Target: Sulfate transporter/antisigma-factor antagonist STAS, from Planctomycetaceae (possibly one domain of the full protein): MARHLKIFSVEKAAPHLYVTPNGQGASFRYADLQMESNYVRTLVADAKCPYLIIDLSNMTYFGSEFIGALITLGREKKNRGGKVAICAANDNMYDVLKGMSLFKLWPYYASREEAVAAFAAD
Starting binder, a 93-residue minibinder: SLKPDEVERLLDLFERFAFAKSKKEMKEVQKQLIEYLMELLKDNPDVSIKFQNLMKKLKKDAVKRYGLASEEMDNLLAEFKRKVEEEERRRAQ

Structure prediction before any mutation:
Amino acid sequence: MARHLKIFSVEKAAPHLYVTPNGQGASFRYADLQMESNYVRTLVADAKCPYLIIDLSNMTYFGSEFIGALITLGREKKNRGGKVAICAANDNMYDVLKGMSLFKLWPYYASREEAVAAFAAD
Amino acid sequence: SLKPDEVERLLDLFERFAFAKSKKEMKEVQKQLIEYLMELLKDNPDVSIKFQNLMKKLKKDAVKRYGLASEEMDNLLAEFKRKVEEEERRRAQ
Repeated sequence: MARHLKIFSVEKAAPHLYVTPNGQGASFRYADLQMESNYVRTLVADAKCPYLIIDLSNMTYFGSEFIGALITLGREKKNRGGKVAICAANDNMYDVLKGMSLFKLWPYYASREEAVAAFAAD
Repeated sequence: SLKPDEVERLLDLFERFAFAKSKKEMKEVQKQLIEYLMELLKDNPDVSIKFQNLMKKLKKDAVKRYGLASEEMDNLLAEFKRKVEEEERRRAQ
């Protein structure tokens, strides 16, 4: 049964799981973010997709709750022995995440295609 | 740049902020997060503007989520801004 998500777009294409948050100025209820984040965590746990790609191409603004949600998803994949990549952030999002040194933990790529290529060389 | 243990601490605080279960918890975590960002500035002046923008976002999000508009938060943000400006003046000399 497919779950309708308002905030996250999720695509399974084994061995990759693509998670794309949609933060383009639309207001979200924070309960919806928490609920969808928990649901996406169950998808992240799928061993058939050891590579999580967090695609930020649809985020033009973000709340700090999104940062927390992304951290939770990345840690979930890492705790299961998988790998995480972040890609396609706009300049503001990139600067925030780099300032937090997040990319020391999870590599950053300009596009999901570059992340896929990096995982293939793994 | 931040050390690995500093990154992990910062990520822990952001997770706690995102999933705070009450107004009281969010206020406590927000304060801890802002104070930790100020501490990190001492050895990481190159991220000062990014941290300032992040602090503004934390204030806005707390207001949206729990209605946490407070003079205490405004004072912390002002203090953070002053420390960023002081650090940038020191570096320019």

Every structure and every verdict on binding below was computed by structure prediction; nothing here was measured at the bench.

### Candidate 1: P4D, L11A, F19N, R65K

If you made P4D, L11A, F19N and R65K together in this binder, predicted binding went up by a wide margin, and all four were carried forward. In helix 1, binder Pro4 had no steady contact, while Asp4 formed a salt bridge with target Lys104. Ala11 kept Leu11's contact with target Ile71 but gave up Leu102. Asn19 traded Phe19's contacts with target Gln34 and Ala69 for an H-bond to Thr72. In helix 3, Arg65 had rested on target Tyr30; Lys65 paired with Glu65 and H-bonded to Tyr61. The new charge pairs probably helped, though the four were never separated.

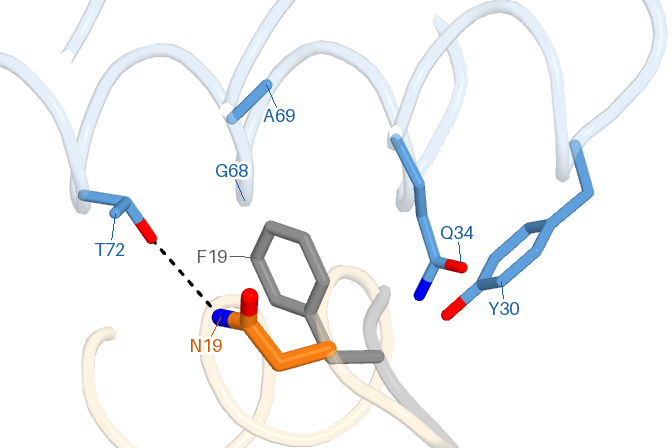
F19N on the binder, old side chain gray and new one orange, with target residues Tyr30, Gln34, Gly68, Ala69 and Thr72 in blue. Only one of the repeated predictions is pictured each time, with dashes for its possible hydrogen bonds; only those that persist from model to model count as bonds in the text.

### Candidate 2: M26K, D61E

Swap in M26K and D61E, and the binder ended up a far weaker one by prediction, so the current lead stayed. In the lead, helix 2's Met26 sat against target Tyr30, and helix 3's Asp61 H-bonded to target Tyr61 while lying close to Glu65, a like charge. The variant gave no dependable complex, so its new contacts can't be read. Lysine's charge may have suited Met26's greasy spot poorly, but this pair alone can't assign blame.

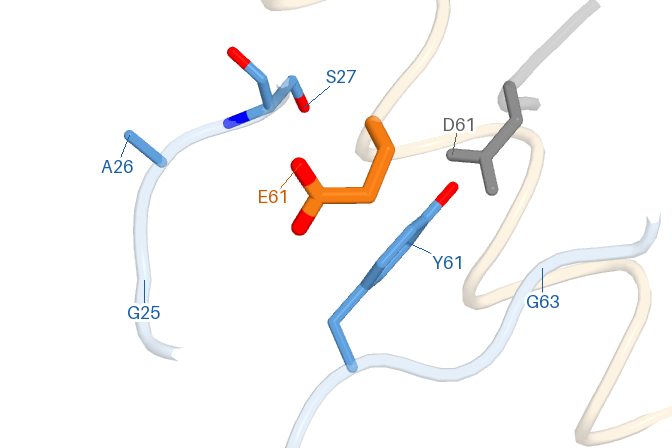
D61E laid onto the earlier design's pose, near target residues Gly25, Ala26, Ser27, Tyr61 and Gly63.

### Candidate 3: L2K, M26K

L2K and M26K, both within the binding region, were predicted to disfavor binding to the target strongly, and neither was kept. Leu2, in the loop before helix 1, lay against target Met100 and Ser101, and its backbone H-bonded to Ser101 and Lys104. No trustworthy pose came back. One likely problem is that Lys2 put a positive charge near target Lys104; M26K, also present in the previous candidate, may have contributed.

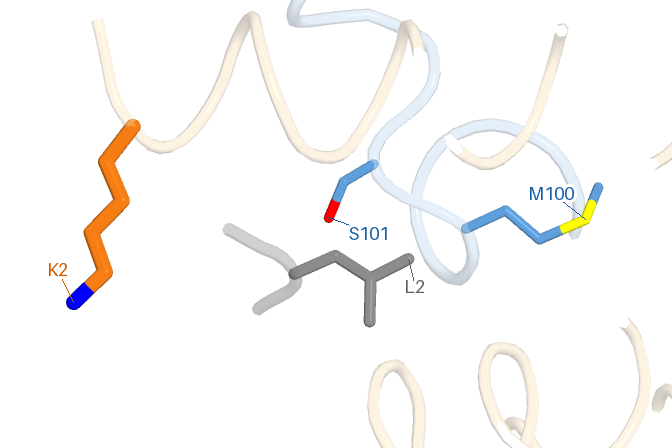
L2K laid onto the earlier design's pose, with target residues Met100 and Ser101.

### Candidate 4: L2P, E8G, F17M, L58V

The variant with L2P, E8G, F17M and L58V was set against the current lead, and its predicted binding was found to be far inferior. The lead stood. Three of the changes were in or just before helix 1: Leu2 at target Met100 and Ser101, Glu8 in a salt bridge with Arg75, and Phe17 against Ser64 and Glu65. Leu58, in helix 3, touched Ser64. The variant's pose was too uncertain to interpret, but glycine has no side chain to pair with Arg75, a plausible part of the loss.

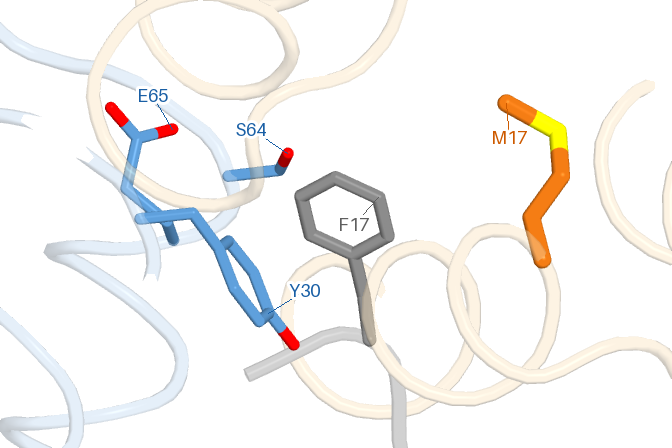
F17M laid onto the earlier design's pose, with target residues Tyr30, Ser64 and Glu65.

### Candidate 5: N19A, A20Q, M26I, K50I

N19A, A20Q, M26I and K50I together had about no effect on predicted binding, and the lead was left unchanged. Ala19 lost the H-bond to target Thr72, Ile26 lost steady contact with Tyr30, and Ile50 lost Lys50's salt bridge with Asp95. Gln20 kept the backbone H-bonds to Tyr30 and Gln34. The contacts don't explain why so many losses cost so little; perhaps none of those three side-chain contacts was essential in this setting.

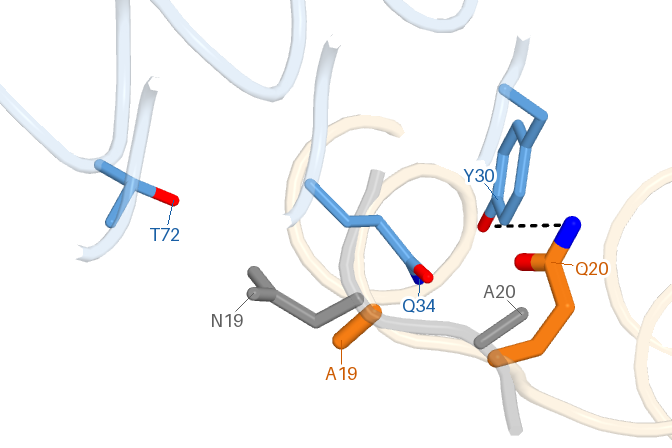
N19A and A20Q, with target residues Tyr30, Gln34 and Thr72.

### Candidate 6: K3Q, A11W, M26Y, L58H

In terms of binding the target, K3Q, A11W, M26Y and L58H presumably made the binder inferior to the current lead, so none was adopted. Trp11 reached far more of the target than Ala11 had, touching Ile67, Ile71, Met100, Leu102 and Leu105. His58 kept contact with Ser64 and added an H-bond to it. Yet the whole pose shifted, and Asp4 lost its salt bridge with Lys104. Tryptophan's bulk may have forced that move, though three other changes came with it.

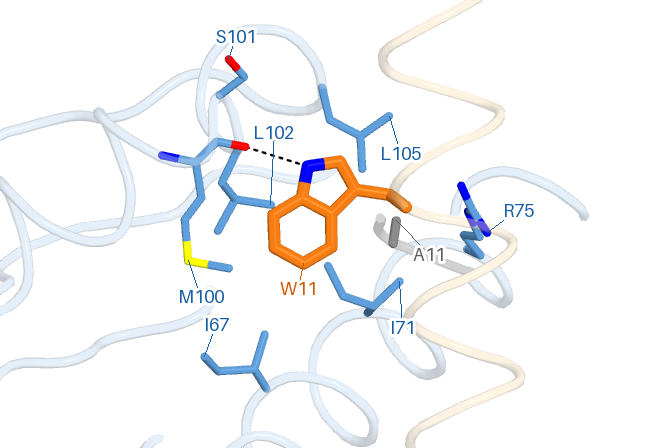
A11W, with target residues Ile67, Ile71, Arg75, Met100, Ser101, Leu102 and Leu105.

### Candidate 7: K59M, D61E

If you made K59M and D61E in this binder, predicted binding went up by a large step, and both joined the lead. Met59, in helix 3, only grazed target Ser64, where Lys59 had no steady contact. Glu61 kept a light touch on Tyr61 but lost Asp61's H-bond. Nearby, Phe51 and Leu54 gained contact with Val96, while Lys57 came away from Phe62. These modest changes don't fully explain so large a gain. They do show that D61E was acceptable in this pairing, which leaves M26K more suspect in candidate 2.

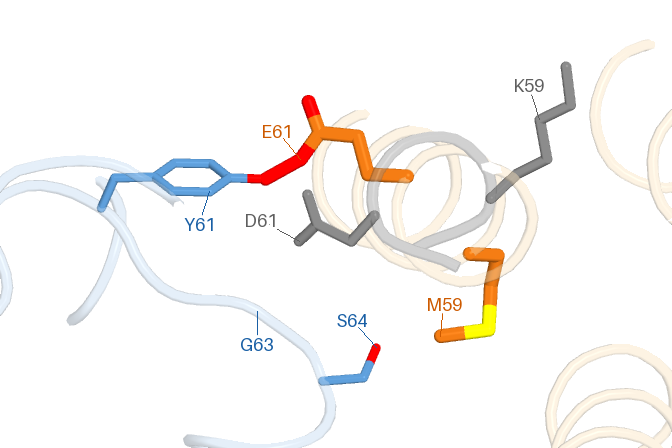
D61E and K59M, with target residues Tyr61, Gly63 and Ser64.

### Candidate 8: L2S, A18T, L58Y, E61I

Swap in L2S, A18T, L58Y and E61I, and the binder ended up much weaker by prediction; the lead did not change. Ala18, in helix 1, lay on target Glu65 and Gly68. Leu58 now touched Phe62, Gly63 and Val96. The variant's complex was not reliable enough to show what replaced these contacts. Serine offers less greasy surface than leucine at Met100, which may have hurt, but the four changes can't be untangled.

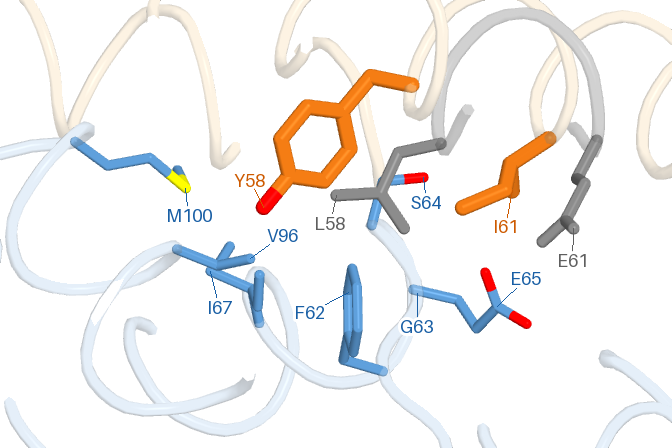
L58Y and E61I, with target residues Phe62, Gly63, Ser64, Glu65, Ile67, Val96 and Met100.

### Candidate 9: A11W, K57W

A11W and K57W, within the binding region, were predicted to disfavor binding to the target by a wide margin, and the lead was kept. On paper the contacts grew: Trp11 touched target Ile71, Leu102 and Leu105, and Trp57 met Tyr61, Gly63, Ser64, Ile67, Val96 and Met100. But the pose shifted and Leu2 lost its contacts with Met100 and Ser101. Two bulky rings probably displaced the binder more than they anchored it.

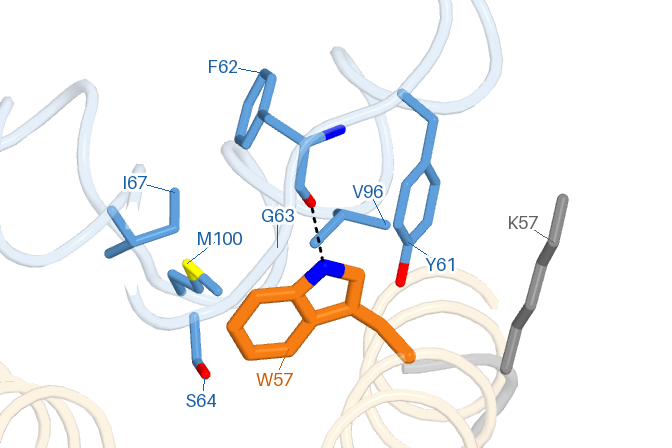
K57W, with the old binder laid onto the new pose and target residues Tyr61, Phe62, Gly63, Ser64, Ile67, Val96 and Met100.

### Candidate 10: E15N, L54F

The E15N and L54F variant was set against the current lead, and its predicted binding was found to be far inferior. Neither change was retained. Glu15, in helix 1, had paired with target Arg75 and H-bonded to Thr72; Asn15 kept only the H-bond. Phe54 held on to Val96 and swapped Asn92 for Phe62 and Ile67. Losing the negative charge opposite Arg75 is a likely cost, though L54F may share the blame.

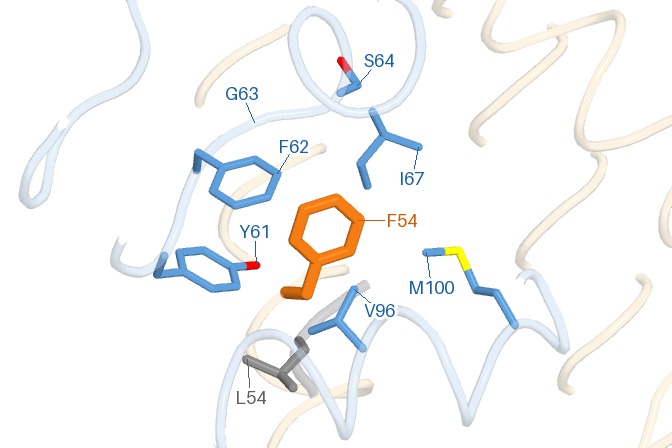
L54F, with target residues Tyr61, Phe62, Gly63, Ser64, Ile67, Val96 and Met100.

### Candidate 11: L2T, E15S, N19L, Y66S

L2T, E15S, N19L and Y66S together weakened predicted binding severely, and the lead held its place. In it, Tyr66 of helix 3 sat against target Tyr30 and Glu65 and H-bonded to Glu65. No clear pose emerged for the variant. Ser15 has no charge to offer Arg75, which may be part of the trouble, but Leu2 and Tyr66 were altered at the same time.

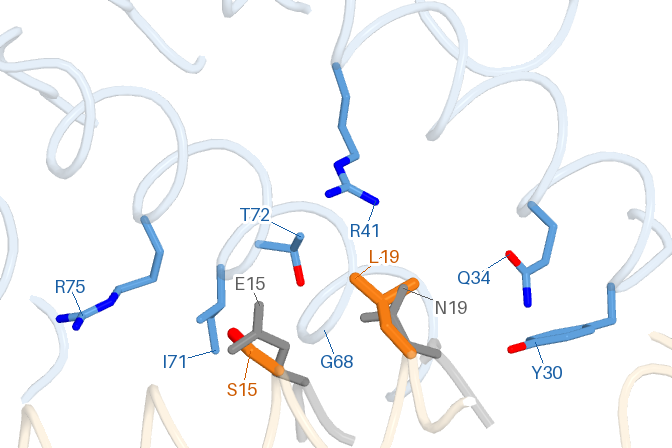
E15S and N19L, with target residues Tyr30, Gln34, Arg41, Gly68, Ile71, Thr72 and Arg75.

### Candidate 12: S1I, D4V, A18L, M26W

In terms of binding the target, S1I, D4V, A18L and M26W presumably made the binder far inferior to the current lead, which was retained. Leu18 kept Ala18's backbone H-bonds and reached target Leu33, Gln34 and Ala69. Trp26 still met Tyr30, and Ile1 contacted the target as lightly as Ser1. The clearest loss was at position 4: uncharged valine can't form the salt bridge with Lys104, a probable contributor.

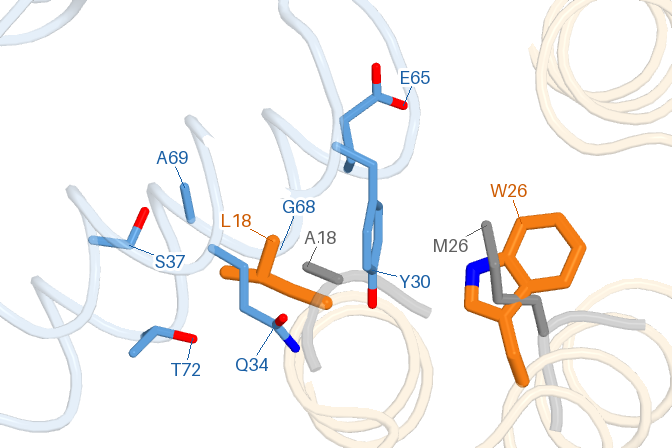
A18L and M26W, with target residues Tyr30, Gln34, Ser37, Glu65, Gly68, Ala69 and Thr72.

### Candidate 13: V7T, F14I, F17W, K50E

If you made V7T, F14I, F17W and K50E in this binder, predicted binding went down sharply, and the lead carried on unaltered. Val7 had touched target Ser101 and Leu105, Phe14 had covered Ser64, Ile67 and Met100, and Lys50 had paired with Asp95. The model settled on no convincing arrangement. Glu50 would set a negative charge near Asp95, a likely penalty among several possible ones.

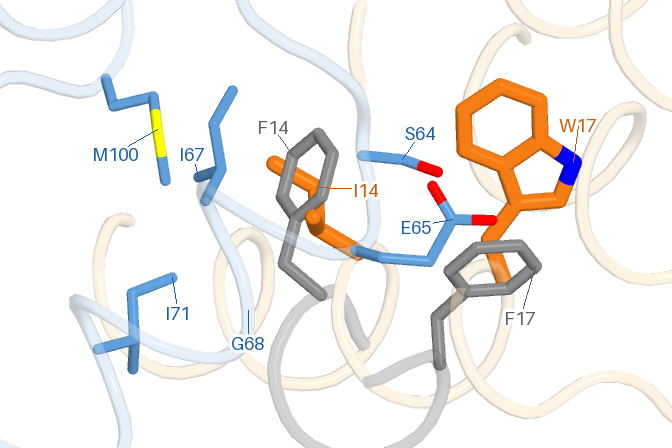
F14I and F17W, with target residues Ser64, Glu65, Ile67, Gly68, Ile71 and Met100.

### Candidate 14: D4L, D12Q, F14Y, E15D

Swap in D4L, D12Q, F14Y and E15D, and the binder ended up far weaker by prediction, so the lead was not replaced. All four sit in helix 1. Asp4 had paired with target Lys104, and both Asp12 and Glu15 with Arg75. The variant's pose couldn't be trusted. D4L and D12Q removed two negative charges facing a basic part of the target, which probably mattered.

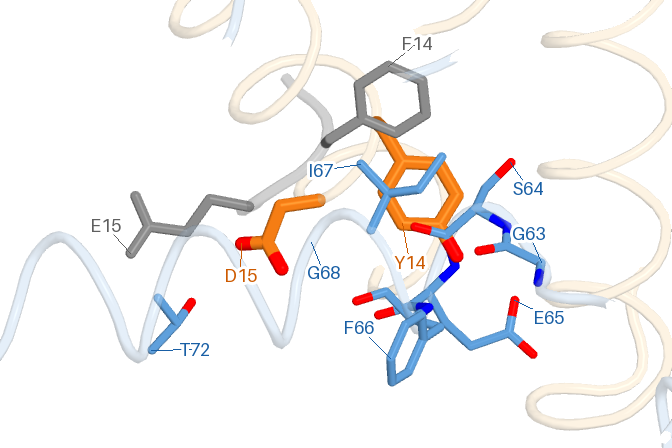
F14Y and E15D laid onto the earlier design's pose, with target residues Gly63, Ser64, Glu65, Phe66, Ile67, Gly68 and Thr72.

### Candidate 15: L2N, M26F, M55D, L58T

L2N, M26F, M55D and L58T, within the binding region, were predicted to disfavor binding to the target heavily; none was taken up. Asn2 had no steady contact, while Phe26 stayed on target Tyr30. In helix 3, Met55 had touched Val96; Asp55 instead H-bonded to Ser64. Thr58 left Phe62, Gly63 and Val96 for Glu65, and the pose shifted. Asp55 also came close to Glu65, and that like charge may have offset its new H-bonds.

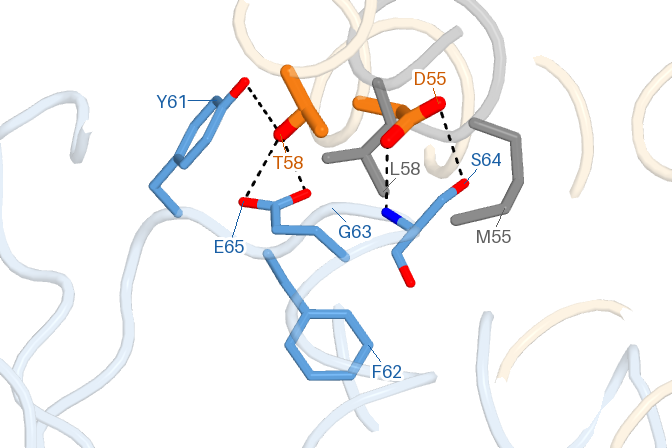
L58T and M55D, with the old binder laid onto the new pose and target residues Tyr61, Phe62, Gly63, Ser64 and Glu65.

### Candidate 16: K3E, V7I, A18Y, Y66S

The variant with K3E, V7I, A18Y and Y66S was set against the current lead, and its predicted binding was found to be far inferior. The lead remained in place. Ile7 kept Val7's contacts and added target Lys104. Tyr18 touched more residues, including Tyr30 and Leu33, and H-bonded to Ser37. Ser66, however, lost all steady contact with Tyr30 and Glu65. Serine is too small to replace tyrosine's ring, a plausible factor.

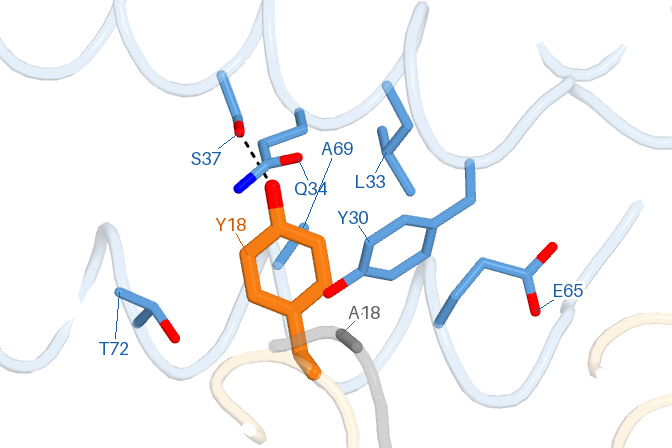
A18Y, with target residues Tyr30, Leu33, Gln34, Ser37, Glu65, Ala69 and Thr72.

### Candidate 17: A11K, F51N

A11K and F51N together weakened predicted binding greatly, and the lead was unchanged. Ala11 had touched target Ile71, and Phe51, in helix 3, had covered Val96, Gly99 and Met100. The variant had no dependable pose. Both changes put polar side chains against largely greasy surface, which probably explains some of the drop.

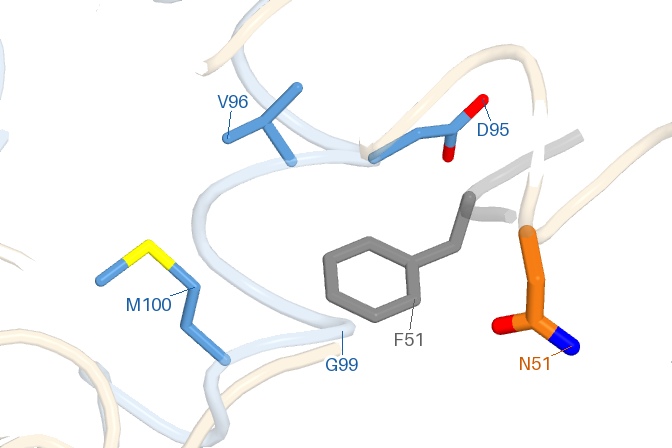
F51N laid onto the earlier design's pose, with target residues Asp95, Val96, Gly99 and Met100.

### Candidate 18: D4E, E8K, L10F, L58I

In terms of binding the target, D4E, E8K, L10F and L58I presumably made the binder inferior to the current lead, and they were dropped. Phe10 stayed on target Met100, and Ile58 kept Leu58's contacts while adding Ser64. Glu4 only brushed Lys104, without the salt bridge. Lys8 replaced a partner for Arg75 with a like charge, the likeliest cost here, though not an isolated one.

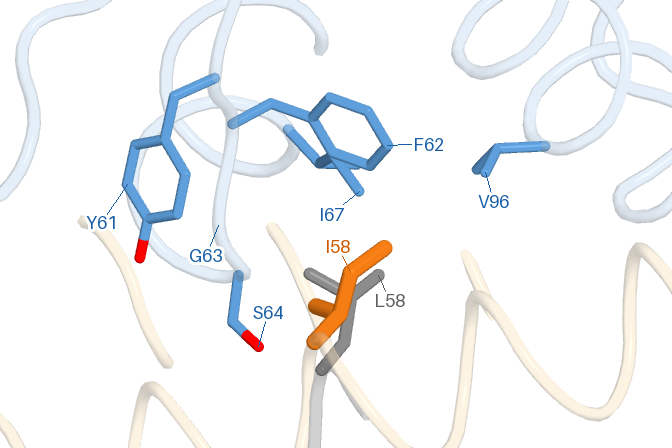
L58I, with target residues Tyr61, Phe62, Gly63, Ser64, Ile67 and Val96.

### Candidate 19: K50P, K65R

If you made K50P and K65R in this binder, predicted binding went down by a wide margin, and the lead survived. Arg65 kept the salt bridge with target Glu65 but lost Lys65's H-bond to the backbone of Phe28. Pro50 lost the salt bridge with Asp95. Proline tends to disrupt helices, and position 50 is in helix 3, so K50P is the more likely culprit.

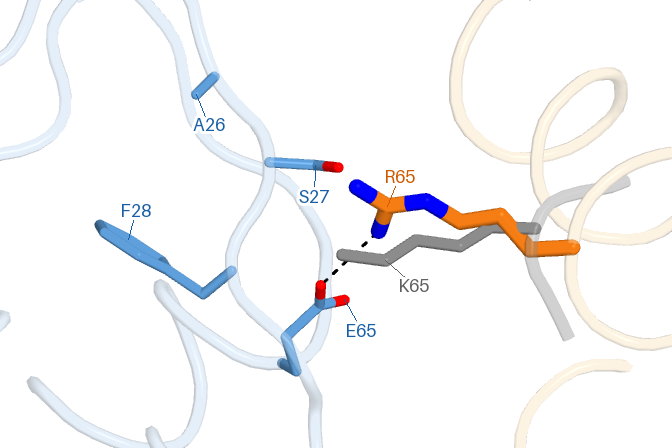
K65R, with target residues Ala26, Ser27, Phe28 and Glu65.

### The best design and what this target wants

The overall best was the lead set by candidate 7, predicted to bind far better than the start. It carries P4D, L11A, F19N, K59M, D61E and R65K: SLKDDEVERLADLFERFANAKSKKEMKEVQKQLIEYLMELLKDNPDVSIKFQNLMKKLMKEAVKKYGLASEEMDNLLAEFKRKVEEEERRRAQ

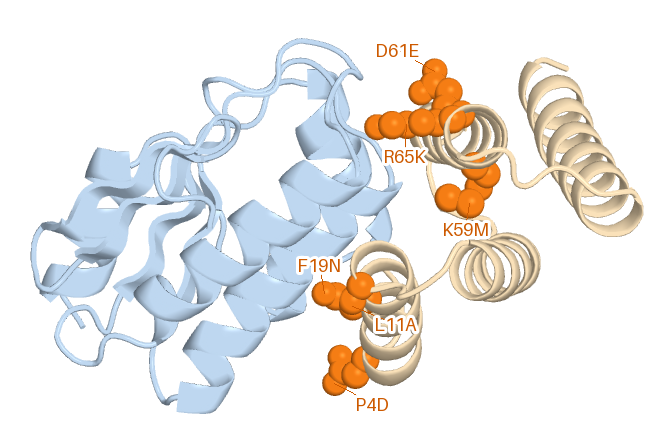
The whole final complex, target pale blue and binder pale orange, with the side chains that differ from the start as orange spheres.

The predictions favor a helix 1 with acids at 4, 8, 12 and 15, facing target Lys104 and Arg75. Every candidate that altered these acids lost ground, even when D4E or E15D kept the charge, but always alongside other changes. They also favor greasy side chains at 2, 7, 10, 14 and 17, and a small one at 11, where Ala was carried forward and Trp and Lys appeared only in losing groups. Ala18 is best left alone on present evidence.

In helix 3, keep Phe51, Leu54, Met55 and Leu58 against the area around target Val96 and Phe62, with Tyr66 against Tyr30 and Glu65. Lys65 suits Glu65. Position 50 looks more forgiving: Ile was tolerated in one group, while Glu and Pro came with large losses. Position 19 also accepted Ala there. Met26 tolerated Ile, but Lys appeared in two heavy losses.

Avoid like charges near Arg75, Lys104, Asp95 or Glu65, polar swaps on the greasy patches, and proline in helix 3. Above all, don't count contacts alone: large side chains at 11, 18 and 57 often touched more of the target in candidates predicted to bind worse. Most of these lessons come from grouped changes, so single substitutions would be the natural next test.